# Nanobody swaps against a bacterial DUF739 domain-containing protein

The surface covered by the nanobody was a patch of helices and adjoining loops on a bacterial DUF739 domain-containing protein, with both polar and hydrophobic side chains. All structures and effects on binding described here came from computation, not from experiment.

Target sequence: MIDVAKLKGKIAEKGTSQVKLAKILNITPKTFYDKMKKGVFTNIEIEMLVKELDIKNPMEIFFAD

Starting nanobody: EVQLVESGGGVVQPGGSLRLSCAASGFTLSDYLMYWYRQAAGIERELIAAIMVLGLTVYVDSVKGRFTISRDNSENTMYLQMNSLRAEDTGLYYCARQRKKDVGITLDESLLSWGQGTLVTVSS

The predicted pose of the binder on its target:
Amino acid sequence: MIDVAKLKGKIAEKGTSQVKLAKILNITPKTFYDKMKKGVFTNIEIEMLVKELDIKNPMEIFFAD
Amino acid sequence: EVQLVESGGGVVQPGGSLRLSCAASGFTLSDYLMYWYRQAAGIERELIAAIMVLGLTVYVDSVKGRFTISRDNSENTMYLQMNSLRAEDTGLYYCARQRKKDVGITLDESLLSWGQGTLVTVSS
């Protein structure tokens, strides 16, 4: 289960945007918004987000209870 | 077919170390999201660590800094190095594979392929 609220917090903390992250994942901003709304990303997309956002505790966001 | 065989469990004193192995056959281990779970008596299995396709490793807080997950592609084997073991680490340790490549992370145990487990006992 992905904690979208914490993910949004990391995006804001890093000073980036969903549009910029969509480009990094090679998907459209609409697709990125849909994934955020549903809370569903592939394992590859999760690895790329962890790297780009410098997330220190990925378990807390991407493997949430 | 797909098989996962855990080994390396045993009895150790608190503060000791063990290295668990998960030998995989029937698939290329590095192509899949791989997990370590553990199960103490009377408790449901719990995720403790994962290694992802591109090599990202993740841990639950209770093992972070003490356990290290790794893999050796030439041996098609995943490892769990367990240091500073505590009595509460006692349990049956399982490796698991996510059934499909490039799908979202799942903690639904019915969607994972499982080994039979190796027993770790930390005696105080």

Residues were numbered sequentially along each chain, without an antibody scheme. Each step was made from, and compared with, the parent sequence, meaning the best design up to that point. The starting nanobody could not be placed reliably on the target, so its contacts were unknown.

## 1. V53→T and L56→R

Two hydrophobic binder residues in CDR2, neither with known partners, were swapped for a polar threonine and a charged arginine. The pair was predicted to weaken binding. The placement remained uncertain, and the loss could not be assigned to either swap.

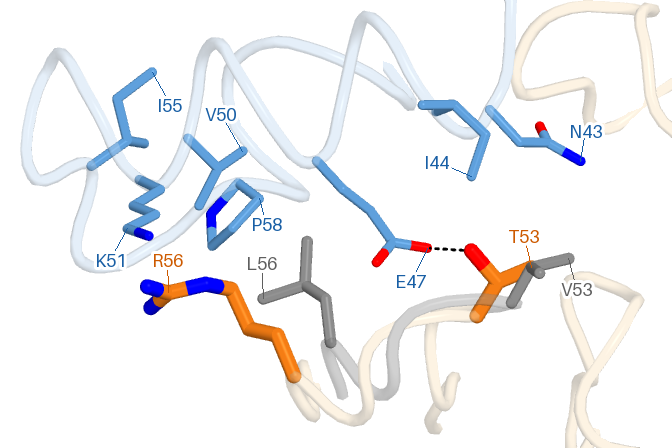
V53→T and L56→R near target N43, I44, E47 and V50, with old side chains gray, new ones orange and target residues blue. Only one of the repeated predictions is pictured each time, with dashes for its possible hydrogen bonds; the description keeps to bonds found in a majority of the models.

## 2. Y35→N

In CDR1, the binder's aromatic Y35, whose contacts were undefined, became a smaller asparagine. Predicted affinity stayed about the same, and the swap was not kept. N35 made no consistent contact with the target, suggesting a minor role.

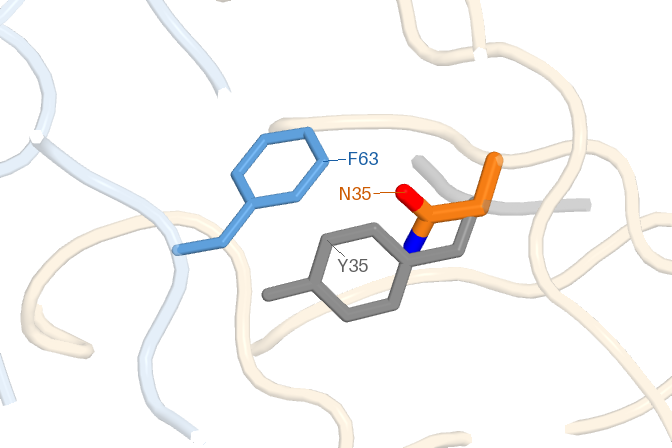
Y35→N shown with target F63.

## 3. V53→K and G104→W

This step put a lysine in CDR2 and a bulky tryptophan in CDR3, replacing residues with no established contacts. Predicted binding was essentially unchanged, so the parent sequence stood. K53 lay against target I44 and hydrogen-bonded through its backbone to target E47, while W104 met target V40. These contacts brought no evident net benefit.

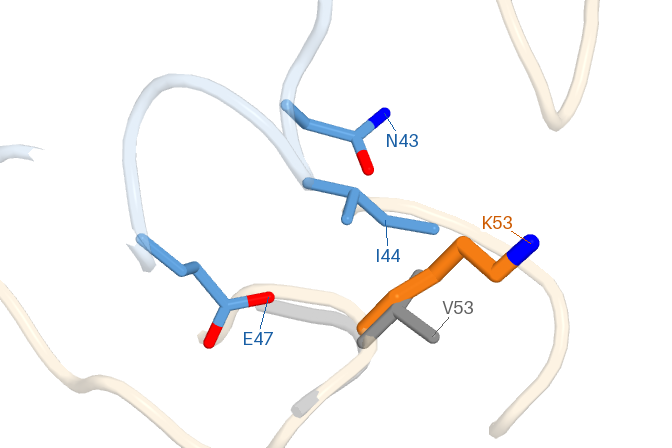
V53→K beside target N43, I44 and E47.

## 4. M52→K

The binder's M52 in CDR2, with no partners that could be assigned, was swapped for lysine. Predicted affinity fell. No reliable arrangement emerged to explain this, although a charge may have been poorly tolerated in place of the nonpolar methionine.

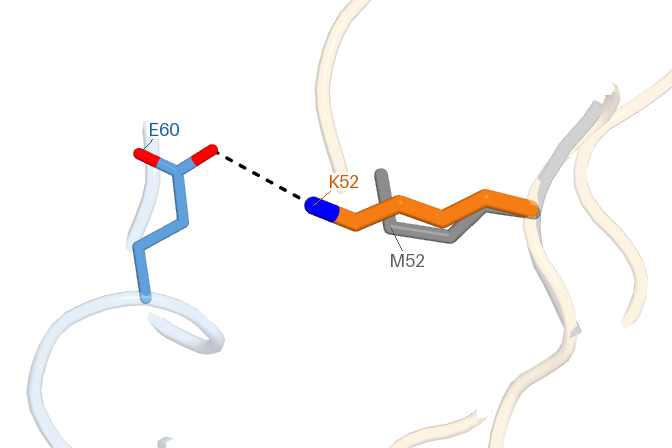
M52→K with target E60, the old binder superimposed on the new pose.

## 5. G55→N

Asparagine added a side chain at G55 in CDR2, another binder position with unknown contacts. The swap made little difference to predicted binding and was dropped. The nanobody still lacked a well-defined position on the target.

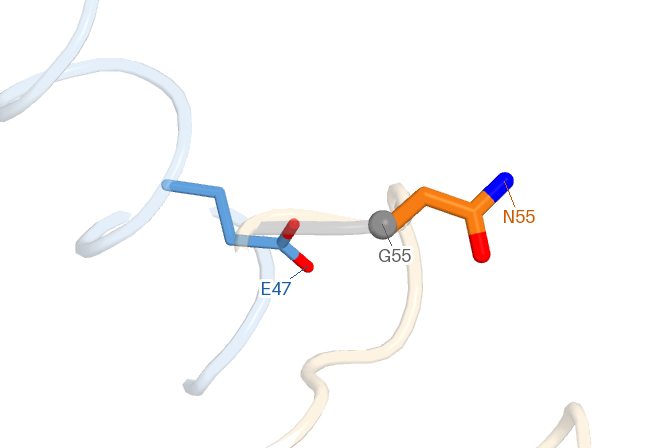
G55→N shown with target E47.

## 6. M52→K and L54→Y

Lysine at binder position 52 was combined with tyrosine at nearby position 54; neither original CDR2 residue had a known partner. Together they were predicted to weaken binding. The complex remained unresolved. The result resembled M52→K alone and left the tyrosine's own effect unclear.

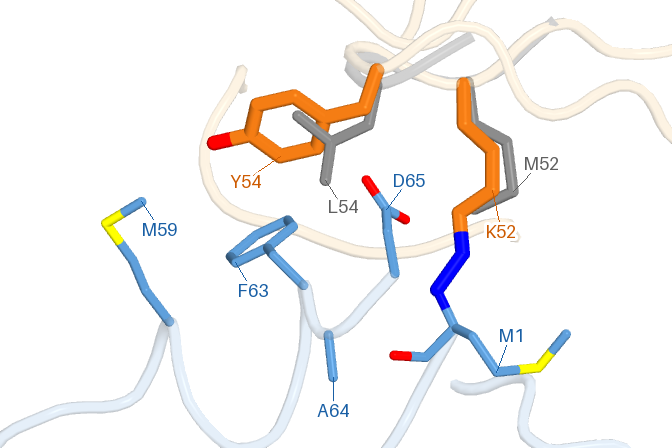
M52→K and L54→Y with target M1, M59, F63 and D65, the old binder superimposed on the new pose.

## 7. L33→S

The binder's L33 in CDR1, its contacts undetermined, became a small polar serine. Predicted affinity held roughly level, and the parent sequence was retained. S33 formed a hydrogen bond to target N43, which perhaps only repaid the cost of taking both groups out of water.

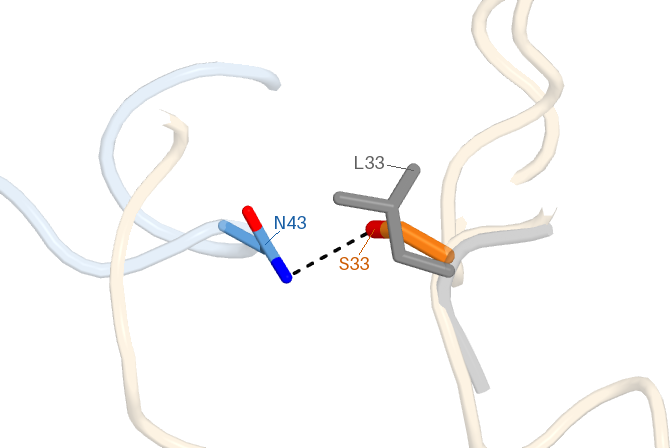
L33→S beside target N43.

## 8. L33→A

The same leucine was trimmed to alanine. There was no appreciable change in predicted binding, and leucine stayed. A33 only grazed target N43. Together with the serine result, this suggested that neither bulk nor a hydroxyl mattered much here in the starting background.

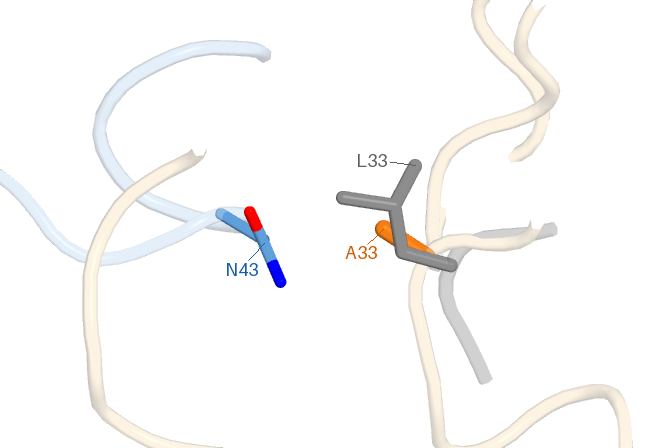
L33→A beside target N43.

## 9. D102→N

In CDR3, the binder's D102, which had no defined contacts, exchanged its carboxylate for a neutral amide of similar size. Predicted affinity rose, and this design became the parent sequence. The nanobody now had a defined placement, with N102 lightly brushing target T42, N43 and I44. Such faint contacts hardly explained the gain. Removing the charge may have made the loop easier to bury against a helix that carried the acidic target E47.

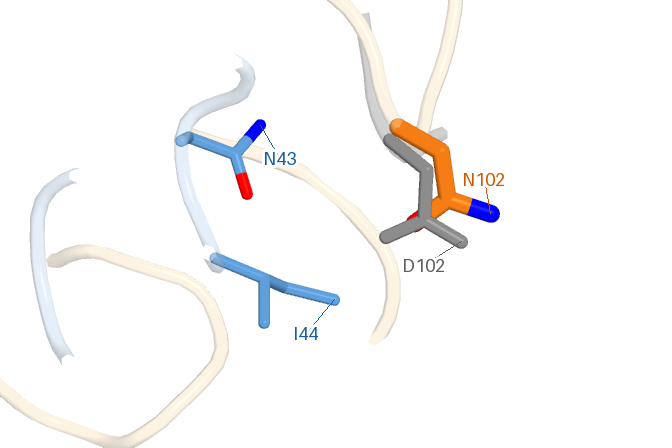
D102→N next to target N43 and I44.

## 10. L107→S

The binder's L107 in CDR3, which rested against target F63, was swapped for serine. This was predicted to weaken binding. S107 contacted target M1 instead, and although binder L33 gained contact with target N43, the backbone of binder V103 lost its hydrogen bond to that residue. Serine was probably too small and polar to cover the phenylalanine ring.

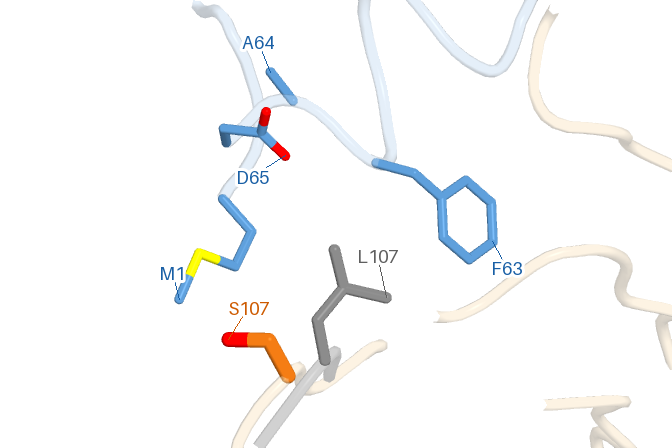
L107→S with target M1, F63, A64 and D65.

## 11. I105→W

Tryptophan replaced I105, a CDR3 residue seated against target I46 and F63. Predicted affinity fell. W105 kept both partners, reached target F62 and made a backbone hydrogen bond to target N43, which binder L33 also touched. However, binder A50 lost contact with target F63. The large ring may have disturbed the fit around F63 by more than its new contacts could offset.

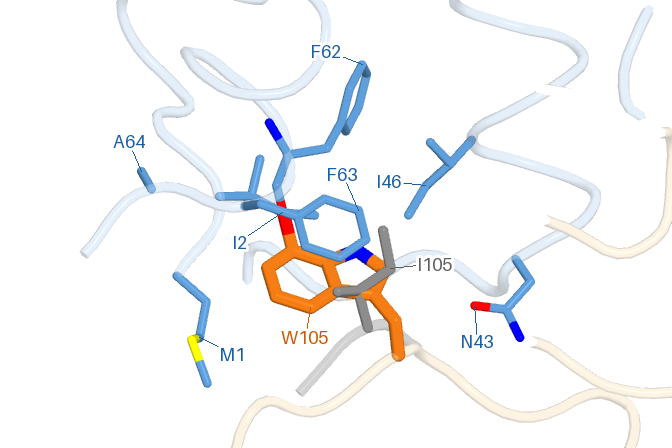
I105→W among target N43, I46, F62 and F63.

## 12. V53→I

In the parent sequence, V53 of CDR2 touched target I44 and hydrogen-bonded through its backbone to target E47. Lengthening it to isoleucine was predicted to strengthen binding greatly, and the swap was carried forward. I53 preserved both interactions and also reached target N43. Meanwhile, binder N102 settled against target I44 and gained hydrogen bonds to the backbone of N43 and I44. The extra carbon probably filled a small gap, helping both loops sit closely on the same helix.

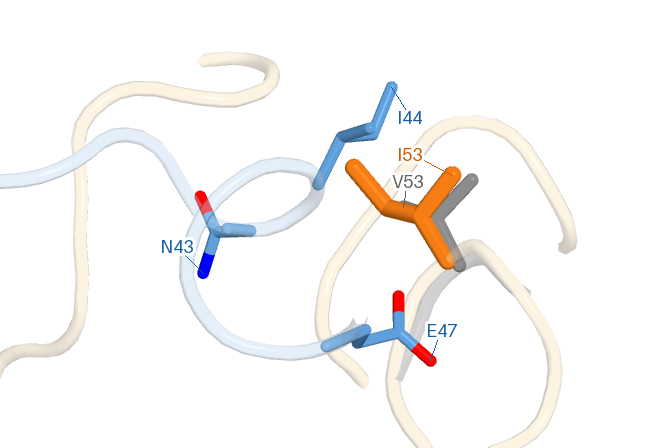
V53→I beside target N43, I44 and E47.

## 13. R99→N and L111→R

Two CDR3 swaps removed a positive charge at binder position 99 and introduced one at 111. Neither old residue consistently touched the target. Predicted affinity rose, and both swaps entered the parent sequence. The new residues also lacked lasting target contacts, so the interface offered no direct explanation. An effect on loop shape or charge distribution was possible, but neither swap was tested alone.

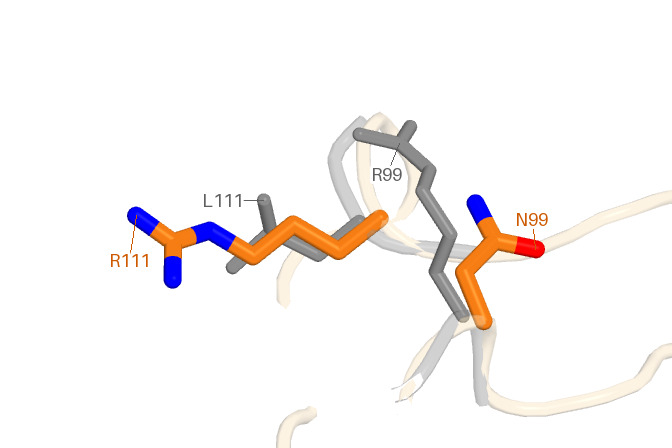
R99→N and L111→R, with no target residue near enough to be drawn.

## 14. L56→Y

Tyrosine replaced the binder's L56 in CDR2, which lay against target E47 and V50 and made a backbone hydrogen bond to E47. A large fall in predicted affinity followed. Y56 retained those interactions, but binder L47 and A50 lost contact with target F63, and binder M52 with target N43. The bigger ring may have shifted the nanobody and loosened neighboring parts of the interface.

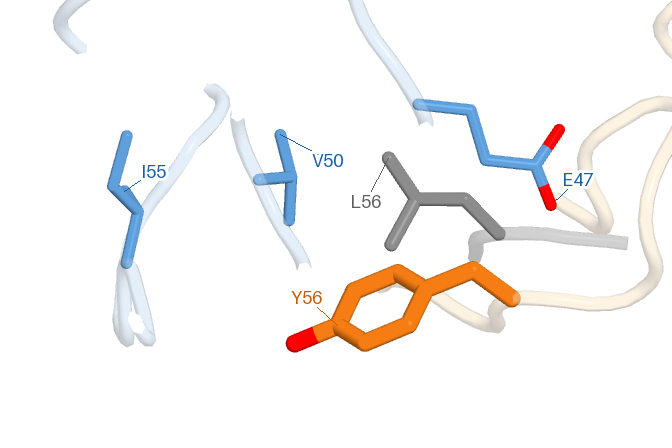
L56→Y with target E47, V50 and I55.

## 15. M52→R

The binder's M52, by now nestled among target N43, I46, E47 and F63, was swapped for arginine. The change was predicted to weaken binding severely, and the nanobody could no longer be placed reliably. As with the earlier lysine, a charged side chain seemed ill-suited to this partly hydrophobic site, despite the acidic E47 nearby.

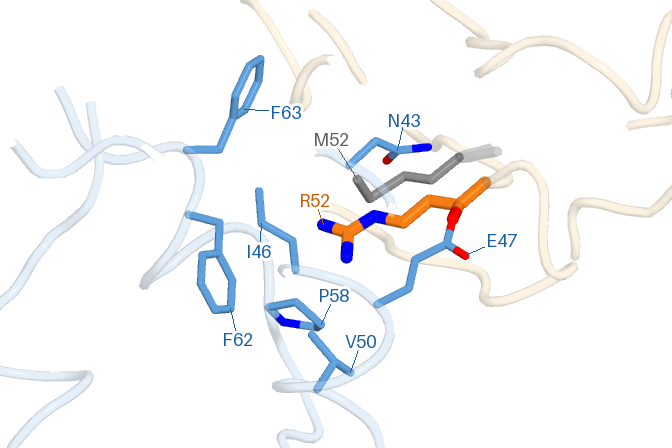
M52→R among target N43, I46, E47 and F63.

## 16. L54→H

Histidine replaced L54 in CDR2, which contacted target I44 and E47 and hydrogen-bonded to E47 through its backbone. Predicted affinity fell sharply. H54 kept those contacts and added a side-chain hydrogen bond to E47. Elsewhere, binder V60 reached target M59, and binder V103 formed a backbone-to-backbone hydrogen bond with target N43. Binder I53, however, lost its interactions with target N43, I44 and E47, and this disruption probably outweighed the additions.

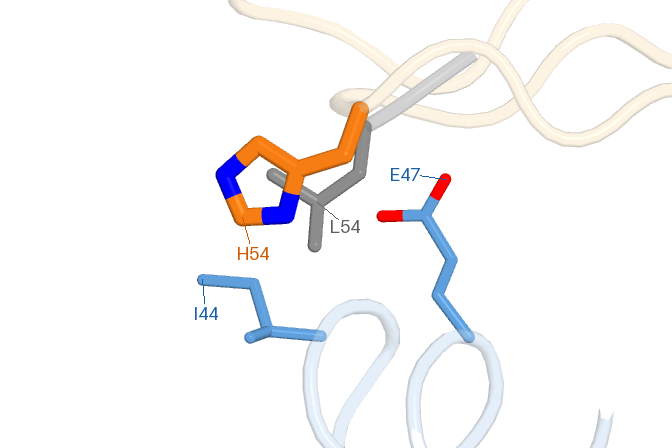
L54→H beside target I44 and E47.

## The best design and what the predictions favored

The best design came from step 13 and carried V53→I, R99→N, D102→N and L111→R. It had a confidently modelled interface and was predicted to bind far more strongly than the starting nanobody.

Final sequence: EVQLVESGGGVVQPGGSLRLSCAASGFTLSDYLMYWYRQAAGIERELIAAIMILGLTVYVDSVKGRFTISRDNSENTMYLQMNSLRAEDTGLYYCARQNKKNVGITLDESRLSWGQGTLVTVSS

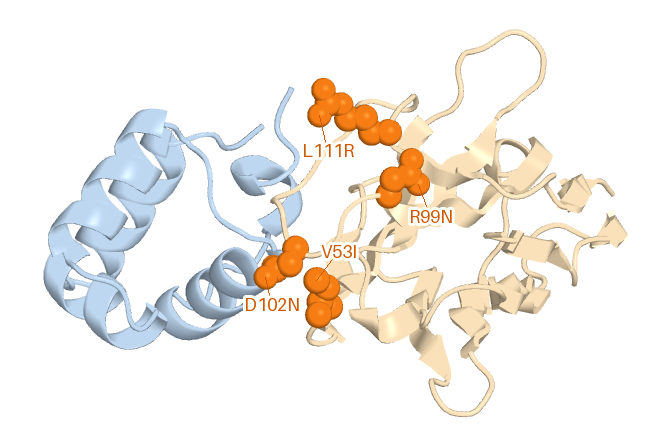
The whole final complex, with the target pale blue, the binder pale orange and side chains that differ from the start as orange spheres.

The predictions favored a hydrophobic CDR2 fitted closely to the target helix bearing N43, I44 and E47: methionine at binder position 52, isoleucine at 53 and leucines at 54 and 56. Target E47 was held by hydrogen bonds from the backbone of binder residues 53 to 56, without a salt bridge. In CDR3, neutral asparagine was preferred to aspartate at 102, where it bonded to target T42 and the backbone of N43 and I44. Binder Q98 and the backbone of V103 and G104 also bonded to target N43.

Around target F63, the preferred design offered nonpolar side chains of small to moderate size, namely binder L47, A50, M52, V58, I105 and L107. Away from direct contact, N99 and R111 were favored as a pair. The predictions argued against a positive charge at binder position 52, histidine at 54, larger aromatic rings at 56 or 105, and serine at 107. Overall, they favored preserving the fit of neighboring residues over adding contacts at any single position.